Biochemist: How does a small protein cover a patch of leucines and aromatic rings while also satisfying the charged and amide groups around it? That is the problem at this largely helical site on a PD-(D/E)XK nuclease family transposase from Faecalibacillus.

The target sequence is: MEEIYMNKNRENFIKYSNDLCFHHLLVENERIRTLICQELVSDRKIISIKLKNAQHYGKSYYEKKFILAIDDIGDIYNIELQSYGLNEEILVRFELYNAELLRQQVKQGEDYTSAHVVRSLIISYGHILDNAPLYKYHFRIVDDEHHIVYPFNCAEITIIQLEYINQAINEMTSFNQLMYLFKNEKTI

The starting 64-residue minibinder is: MSDLFEALEGDPEKLRKLLRGMDDEQRLTVRDFVAARPRYSEETLELIEEVIKEMEKEEARRRQ

In silico complex, binder last:
């Protein structure tokens, strides 16, 4: 007889397993990588997506929560699961990642318009944006008066706040279903 | 979709019904999610794979 509430090791295992499942799914399963990245691209179908070596930030399994991938036309995807609440450093870090990934593509003197788009995705279990209670936000450079997207916008940040996923949809997309599974896999 | 976790936890008839109402990509997503989690039983994964095979056969018959 096992009781969920009294098994501290089970609670730690489940939390570790969720982070491990995220990493495993994206690292080992191209279909899932494609499914996730396709959510970030509305104007074309991704034909293939290849995993790139992620830069290691340390030896902790939590420091390896991100995935770097490149699709069939060279666009770059940086995908990270954020298990804990909002930290401004994390939000700044993703802007820095986008900038670095853009800058690395073009050497001095080369045609800057050859840079491929960089798309960062943050999937967060907790609240990550102040006063922003929606499931999905897509950030691009936008004229703040006329709401026109900056031409040749090469860097995007998408934030999924799992806390706000809505169950009222009669038919969920596979991406939203996966997000729902991530949110609701608590053992309790 | 709230019923999915209840079905995964131990209601195989409900799980089969939910899976049959999904499209192919949704079923594969549930399979891959379940397969990556040690908490789900081998029987649960086998049922998901069985439904996937059944739906593939039904689709193949419709094309003939």
């Amino acid at each position: 007889m096992e009781e969920i509430y009294m098994n501290k090791n089970r609670e730690n295992f489940i939390k570790y397993s969720n982070d491990l499942c995220f990493h495993h799914l994206l690292v080992e399963n191209e279909r899932i990588r494609t499914l996730i990245c396709q959510e970030l691209v509305s104007d074309r179908k991704i034909i293939s997506i290849k995993l790139k070596n992620a830069q290691h930030y340390g030896k902790s399994y939590y420091e390896k929560k991100f995935i770097l991938a490149i699709d069939d036309i060279g666009d770059i995807y940086n995908i990270e699961l954020q298990s804990y609440g909002l930290n401004e450093e994390i939000l700044v870090r993703f802007e820095l990642y986008n900038a670095e990934l853009l800058r690395q593509q073009v050497k001095q003197g080369e045609d800057y318009t050859s840079a491929h788009v960089v798309r960062s995705l943050i999937i967060s279990y907790g609240h990550i944006l102040d006063n922003a209670p929606l499931y999905k936000y897509h950030f691009r450079i936008v004229d703040d008066e006329h709401h026109i997207v900056y031409p040749f916008n090469c860097a995007e940040i998408t934030i999924i706040q799992l806390e706000y996923i809505n169950q009222a949809i009669n038919e969920m997309t596979s991406f939203n279903q996966l997000m729902y599974l991530f949110k609701n896999e608590k053992t309790i | 979709m709230s019923d999915l976790f209840e079905a995964l936890e131990g209601d195989p008839e409900k799980l089969r019904k939910l899976l049959r109402g999904m499209d192919d990509e949704q079923r594969l997503t549930v399979r891959d999610f379940v397969a990556a989690r040690p908490r789900y039983s081998e029987e649960t994964l086998e049922l998901i794979e069985e439904v996937i095979k059944e739906m593939e056969k039904e689709e193949a018959r419709r094309r003939q």

Structural biologist: The binder meets the site mainly through its third helix, with further contacts from its N-terminal region and a loop. All structures and outcomes here are computed predictions, untested by experiment. Each variant is compared with the parent, the best design so far.

Biochemist: Binder Phe33, in helix 3, rests against target Cys21, Leu181, Phe182 and Glu185. What does Phe33Leu do?

Structural biologist: The predicted effect is negative, and the binder has no reliable placement. Leucine is still hydrophobic, but probably fills less of the space than the ring.

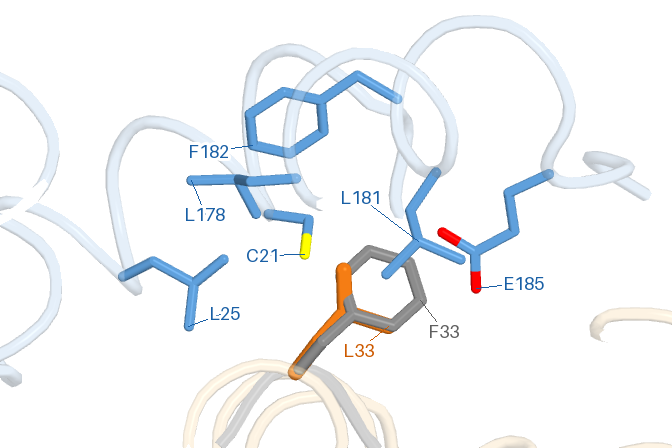
Phe33Leu, with the old side chain gray, the new one orange and target residues, including Cys21, Leu181 and Phe182, blue. Only one of the repeated predictions is pictured each time, with dashes for its possible hydrogen bonds; the discussion ignores those that don't recur across predictions.

Biochemist: Binder Phe5, in helix 1, touches target Leu181, Asn184 and Glu185. What about replacing both rings, with Phe5Asn and Phe33Lys?

Structural biologist: The pair is expected to reduce affinity. The new contacts are uncertain; lost nonpolar cover of target Leu181 is plausible, but neither mutation is isolated.

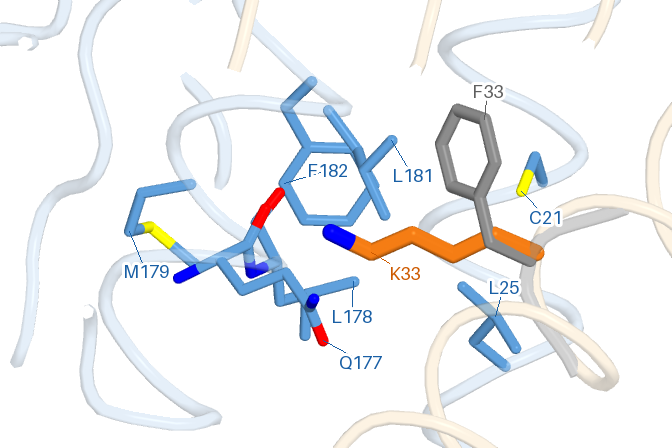
Phe33Lys, overlaid on the parent's pose, near target Leu178, Leu181 and Phe182.

Biochemist: And Phe33Glu alone, putting an acid where that ring meets target Leu181 and Phe182?

Structural biologist: It is expected to hurt. No dependable arrangement emerges, perhaps because burying a carboxylate among hydrophobic groups, near target Glu185, is costly.

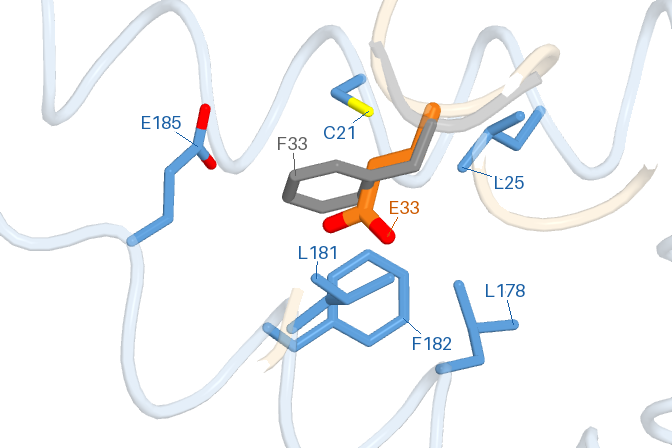
Phe33Glu, overlaid on the parent's pose, near target Phe182 and Glu185.

Biochemist: What about the opposite charge in the same spot, Phe33Arg?

Structural biologist: The predicted effect is again negative, with the docking unresolved. Since leucine and both charges fall short, this patch seems to prefer a large nonpolar ring. The starting design remains the parent.

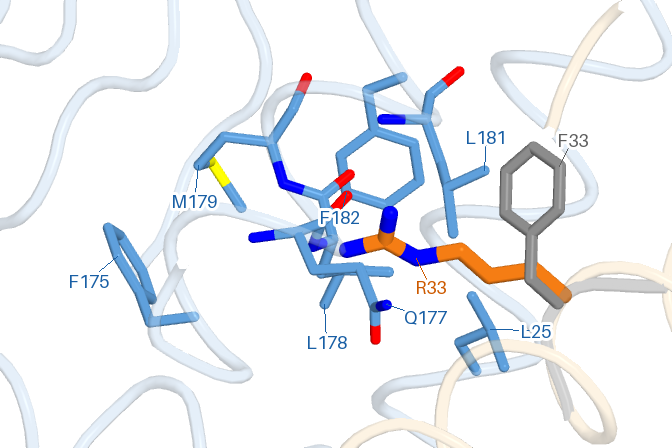
Phe33Arg, overlaid on the parent's pose, near target Leu178 and Phe182.

Biochemist: Consider Gln26Phe with Arg39Tyr. Binder Gln26, in helix 3, hydrogen-bonds to target Ser174 and the Met172 backbone and touches Gln177. The binder's loop residue Arg39 grazes target Glu185 and Thr187.

Structural biologist: Together they are expected to enhance affinity, and this becomes the parent. The binder shifts, setting Phe26 against target Ile169, Gln177 and Leu181, while Tyr39 finds no consistent partner. Binder Asp23 gains a hydrogen bond to target Gln177, and binder Leu28 loses its packing against target Arg31. The added hydrophobic contact is a likely reason, though the mutations are not separated.

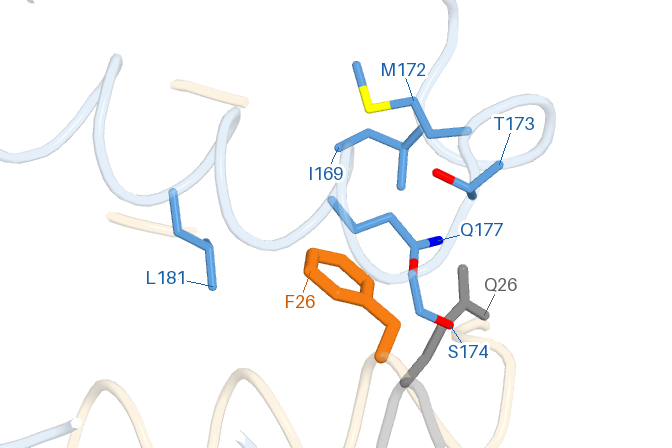
Gln26Phe beside target Ile169, Gln177 and Leu181.

Biochemist: Binder Phe5 still lies against target Leu181, Asn184 and Glu185. How does Phe5Lys fare?

Structural biologist: It is expected to hurt. The lysine only brushes target Asn184, apparently replacing little of the ring's packing in this setting.

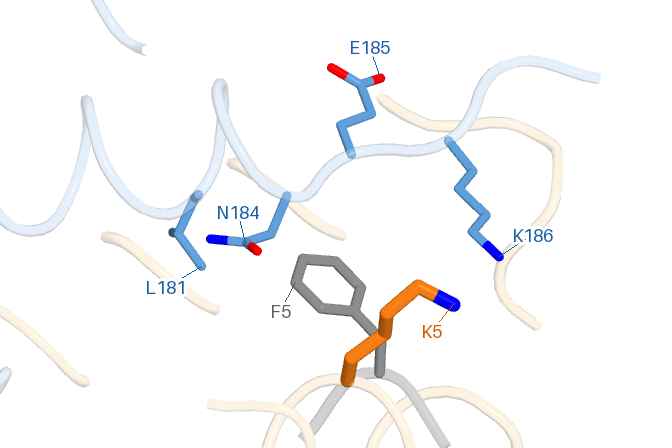
Phe5Lys near target Leu181, Asn184 and Glu185.

Biochemist: What about Phe26Gly with Phe33Val? The first ring covers target Ile169, Gln177 and Leu181, the second Leu181, Phe182 and Glu185.

Structural biologist: The predicted effect is strongly negative, leaving no trustworthy model of the complex. Shrinking both side chains presumably strips away much of the hydrophobic interface.

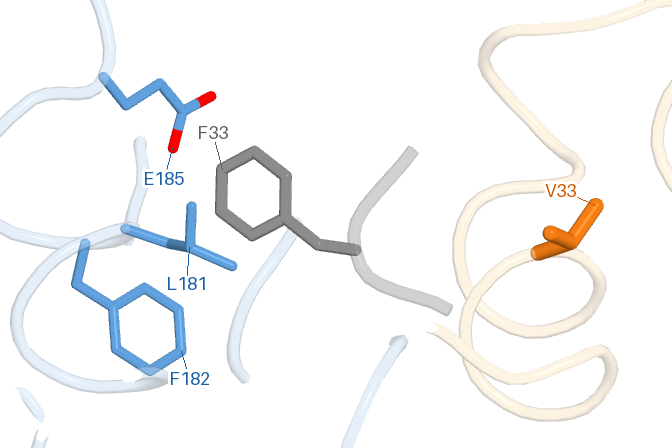
Phe33Val, overlaid on the parent's pose, near target Leu181, Phe182 and Glu185.

Biochemist: Binder Glu9, in helix 1, has no lasting contact with the target. What happens with Glu9Gln?

Structural biologist: The predicted effect is positive, so Gln9 is carried forward. It just grazes target Ile188, while binder Arg37 loses its hydrogen bond to target Asn18. These contacts do not explain the gain.

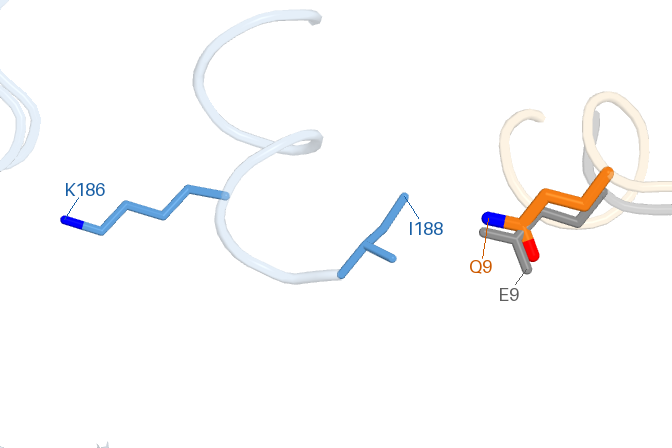
Glu9Gln near target Lys186 and Ile188.

Biochemist: Take Phe5Tyr, Gln9Glu and Arg31Ser together. Binder Phe5 now touches target Leu181, Asn184 and Ile188, binder Gln9 skims that isoleucine, and binder Arg31 sits near the target's own Arg31.

Structural biologist: This variant is expected to reduce affinity sharply, and its placement is uncertain. It removes a pairing of like charges, but also reverses the favorable Gln9 mutation and adds a hydroxyl that may be awkward to bury. Their shares are unknown.

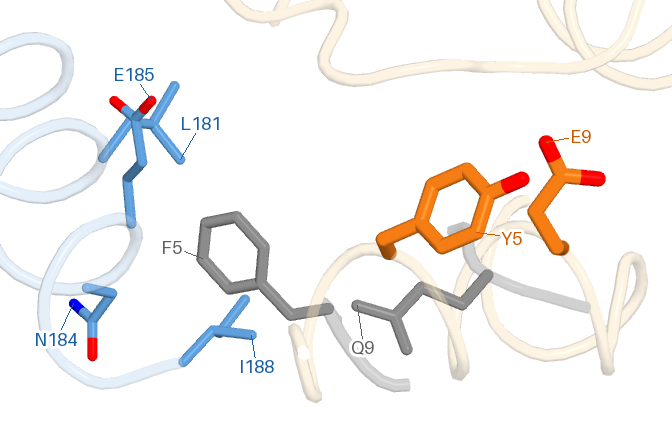
Phe5Tyr and Gln9Glu, overlaid on the parent's pose, near target Leu181, Asn184 and Ile188.

Biochemist: And Met1Lys with Ala36Leu? Binder Met1 lies on target Ile169, Tyr180 and Asn184, and binder Ala36, in helix 3, on target Leu25.

Structural biologist: They are expected to hurt badly. Lys1 holds no steady contact, while Leu36 reaches target His24 and Leu25. Binder Tyr39 gains packing and a hydrogen bond with target Glu185, but binder Asp32 leaves target Ile32. Lost methionine packing or crowding by leucine could be responsible.

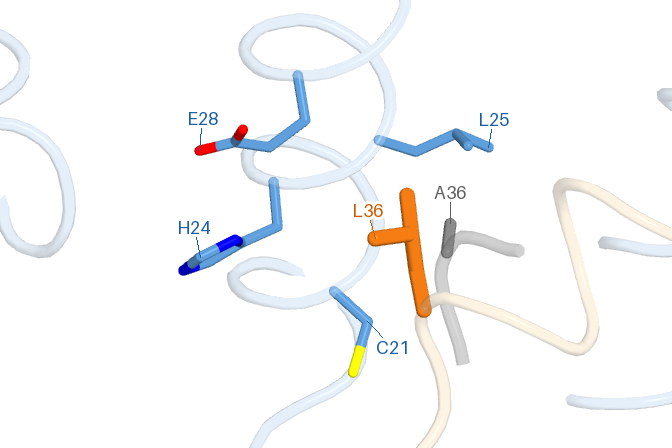
Ala36Leu beside target Cys21, His24 and Leu25.

Biochemist: What does Phe5Lys do in the current parent, where the ring meets target Leu181, Asn184 and Ile188?

Structural biologist: Here the predicted effect is strongly negative. Lysine scarcely reaches target Asn184 and Ile188, and a new hydrogen bond from binder Tyr39 to target Glu185 seems insufficient to offset the lost packing.

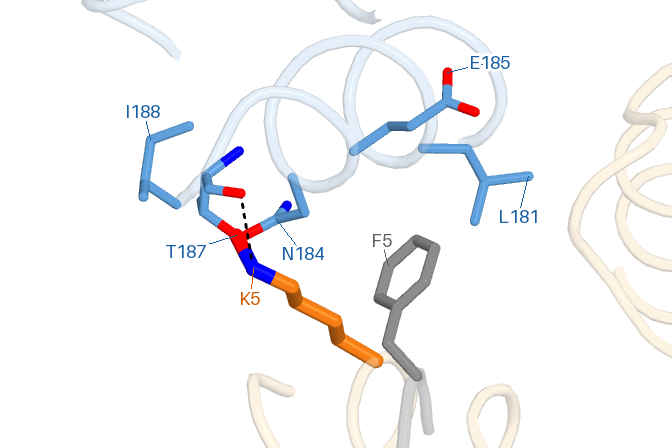
Phe5Lys near target Leu181, Asn184 and Ile188.

Biochemist: How about Phe5Ile, Asp32Ile and Ala36Gly? Phe5 and Ala36 have the contacts just described. Binder Asp32, in helix 3, hydrogen-bonds to target Asn29, forms a salt bridge with target Arg31 and touches target Ile32.

Structural biologist: The combination is expected to reduce affinity greatly, so the parent stays. New contacts cannot be assigned confidently. Isoleucine cannot reproduce the aspartate's polar bonds, and glycine may loosen the helix, but any of the three could contribute.

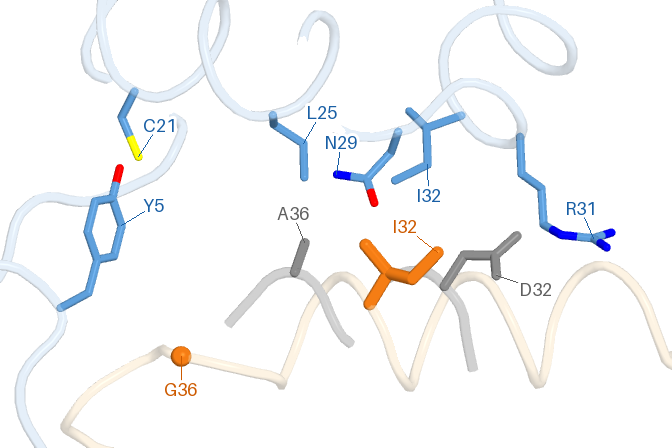
Asp32Ile and Ala36Gly near target Leu25, Asn29 and Arg31.

Biochemist: Binder Arg37, in the loop after helix 3, leans on target Cys21 and forms a salt bridge with Glu185. What about Arg37Asn?

Structural biologist: The predicted effect is roughly neutral, and the parent is unchanged. Asn37 hydrogen-bonds to the target's Ile14 backbone, and both it and binder Phe33 touch target Tyr16 and bond to it through their backbones. A backbone hydrogen bond to target Arg31 passes from binder Leu28 to Glu25. The gains may simply balance the lost salt bridge.

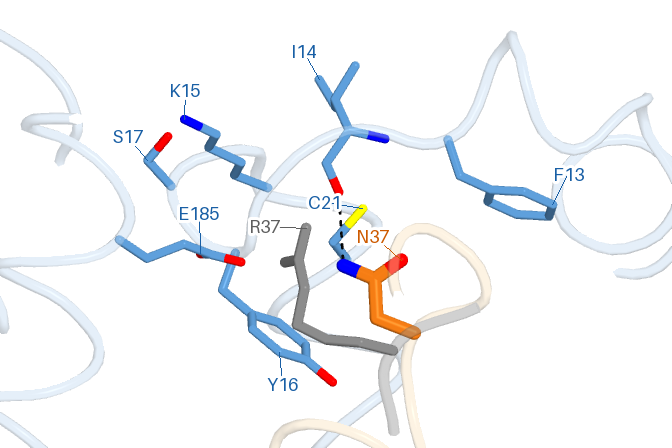
Arg37Asn with target Ile14, Tyr16, Cys21 and Glu185.

Biochemist: Suppose Phe5Lys, Lys14Glu and Arg37Asn come together. Binder Phe5 covers target Leu181, Asn184 and Ile188, binder Arg37 meets target Cys21 and Glu185, and binder Lys14, in helix 2, has no regular target partner.

Structural biologist: This variant is expected to enhance affinity greatly and becomes the parent. Lys5 now hydrogen-bonds to the backbone of target Tyr180 and Lys183 and lies along Tyr180 and Leu181. Asn37 touches target Ser17 and Cys21 and hydrogen-bonds to Asn18.

Binder Glu25 gains a hydrogen bond to target Ser174, binder Phe33 and Ala36 reach target Cys21, and the two Arg31 side chains separate. Binder Met1 and Asp23 lose target Tyr180 and Gln177, respectively. Since Phe5Lys alone is unfavorable and Arg37Asn alone neutral, the combination may seat the binder so that lysine can reach backbone carbonyls. Glu14 still has no steady contact, and its contribution is unresolved.

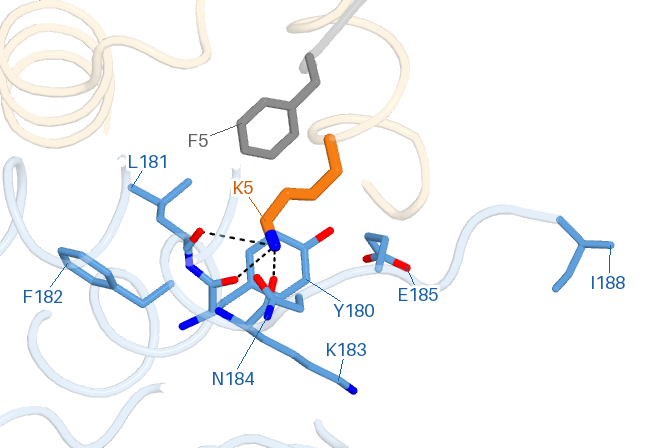
Phe5Lys beside target Tyr180, Leu181 and Lys183.

Biochemist: What of Glu25Asp with Phe26Leu? Binder Glu25 bonds to target Ser174, and the neighboring ring covers target Ile169, Gln177 and Leu181.

Structural biologist: They are expected to hurt. Asp25 keeps the hydrogen bond and adds a salt bridge with target Arg31, but Leu26 retains only target Gln177. The lost hydrophobic contact probably outweighs the new charge pair, although neither mutation appears alone.

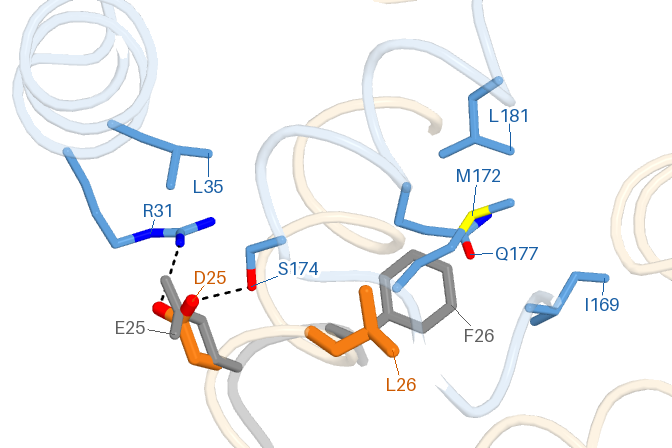
Phe26Leu and Glu25Asp near target Arg31, Ile169, Ser174 and Gln177.

Biochemist: Which design is best overall?

Structural biologist: The one carrying Phe5Lys, Glu9Gln, Lys14Glu, Gln26Phe, Arg37Asn and Arg39Tyr. Its interface is confidently modelled, and the predicted effect relative to the start is strongly positive.

Its sequence is: MSDLKEALQGDPEELRKLLRGMDDEFRLTVRDFVAANPYYSEETLELIEEVIKEMEKEEARRRQ

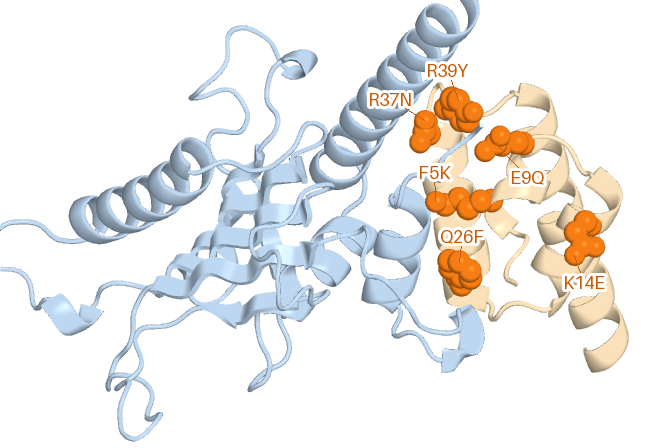
The final complex, with the target pale blue, the binder pale orange and side chains that differ from the start as orange spheres.

Biochemist: So what does this target want from a binder?

Structural biologist: The predictions favor phenylalanines at binder positions 26 and 33, sharing target Leu181 and extending to Ile169, Cys21 and Phe182. Around them, the preferred design matches polar groups: binder Asp32 with target Asn29 and Arg31, binder Glu25 with target Ser174, and binder Asn37 with target Asn18. It keeps Met1 and a small Ala36, and rests Tyr39 on target Phe13 and Ile14, though their individual worth is unknown. Glutamine is favored over glutamate at binder position 9.

The predictions argue against smaller or charged side chains at binder position 33 and, less directly, against shrinking position 26. Position 5 depends on context: lysine is favored in the company of Glu14 and Asn37, where it reaches the target backbone, but should be avoided as a lone replacement for phenylalanine.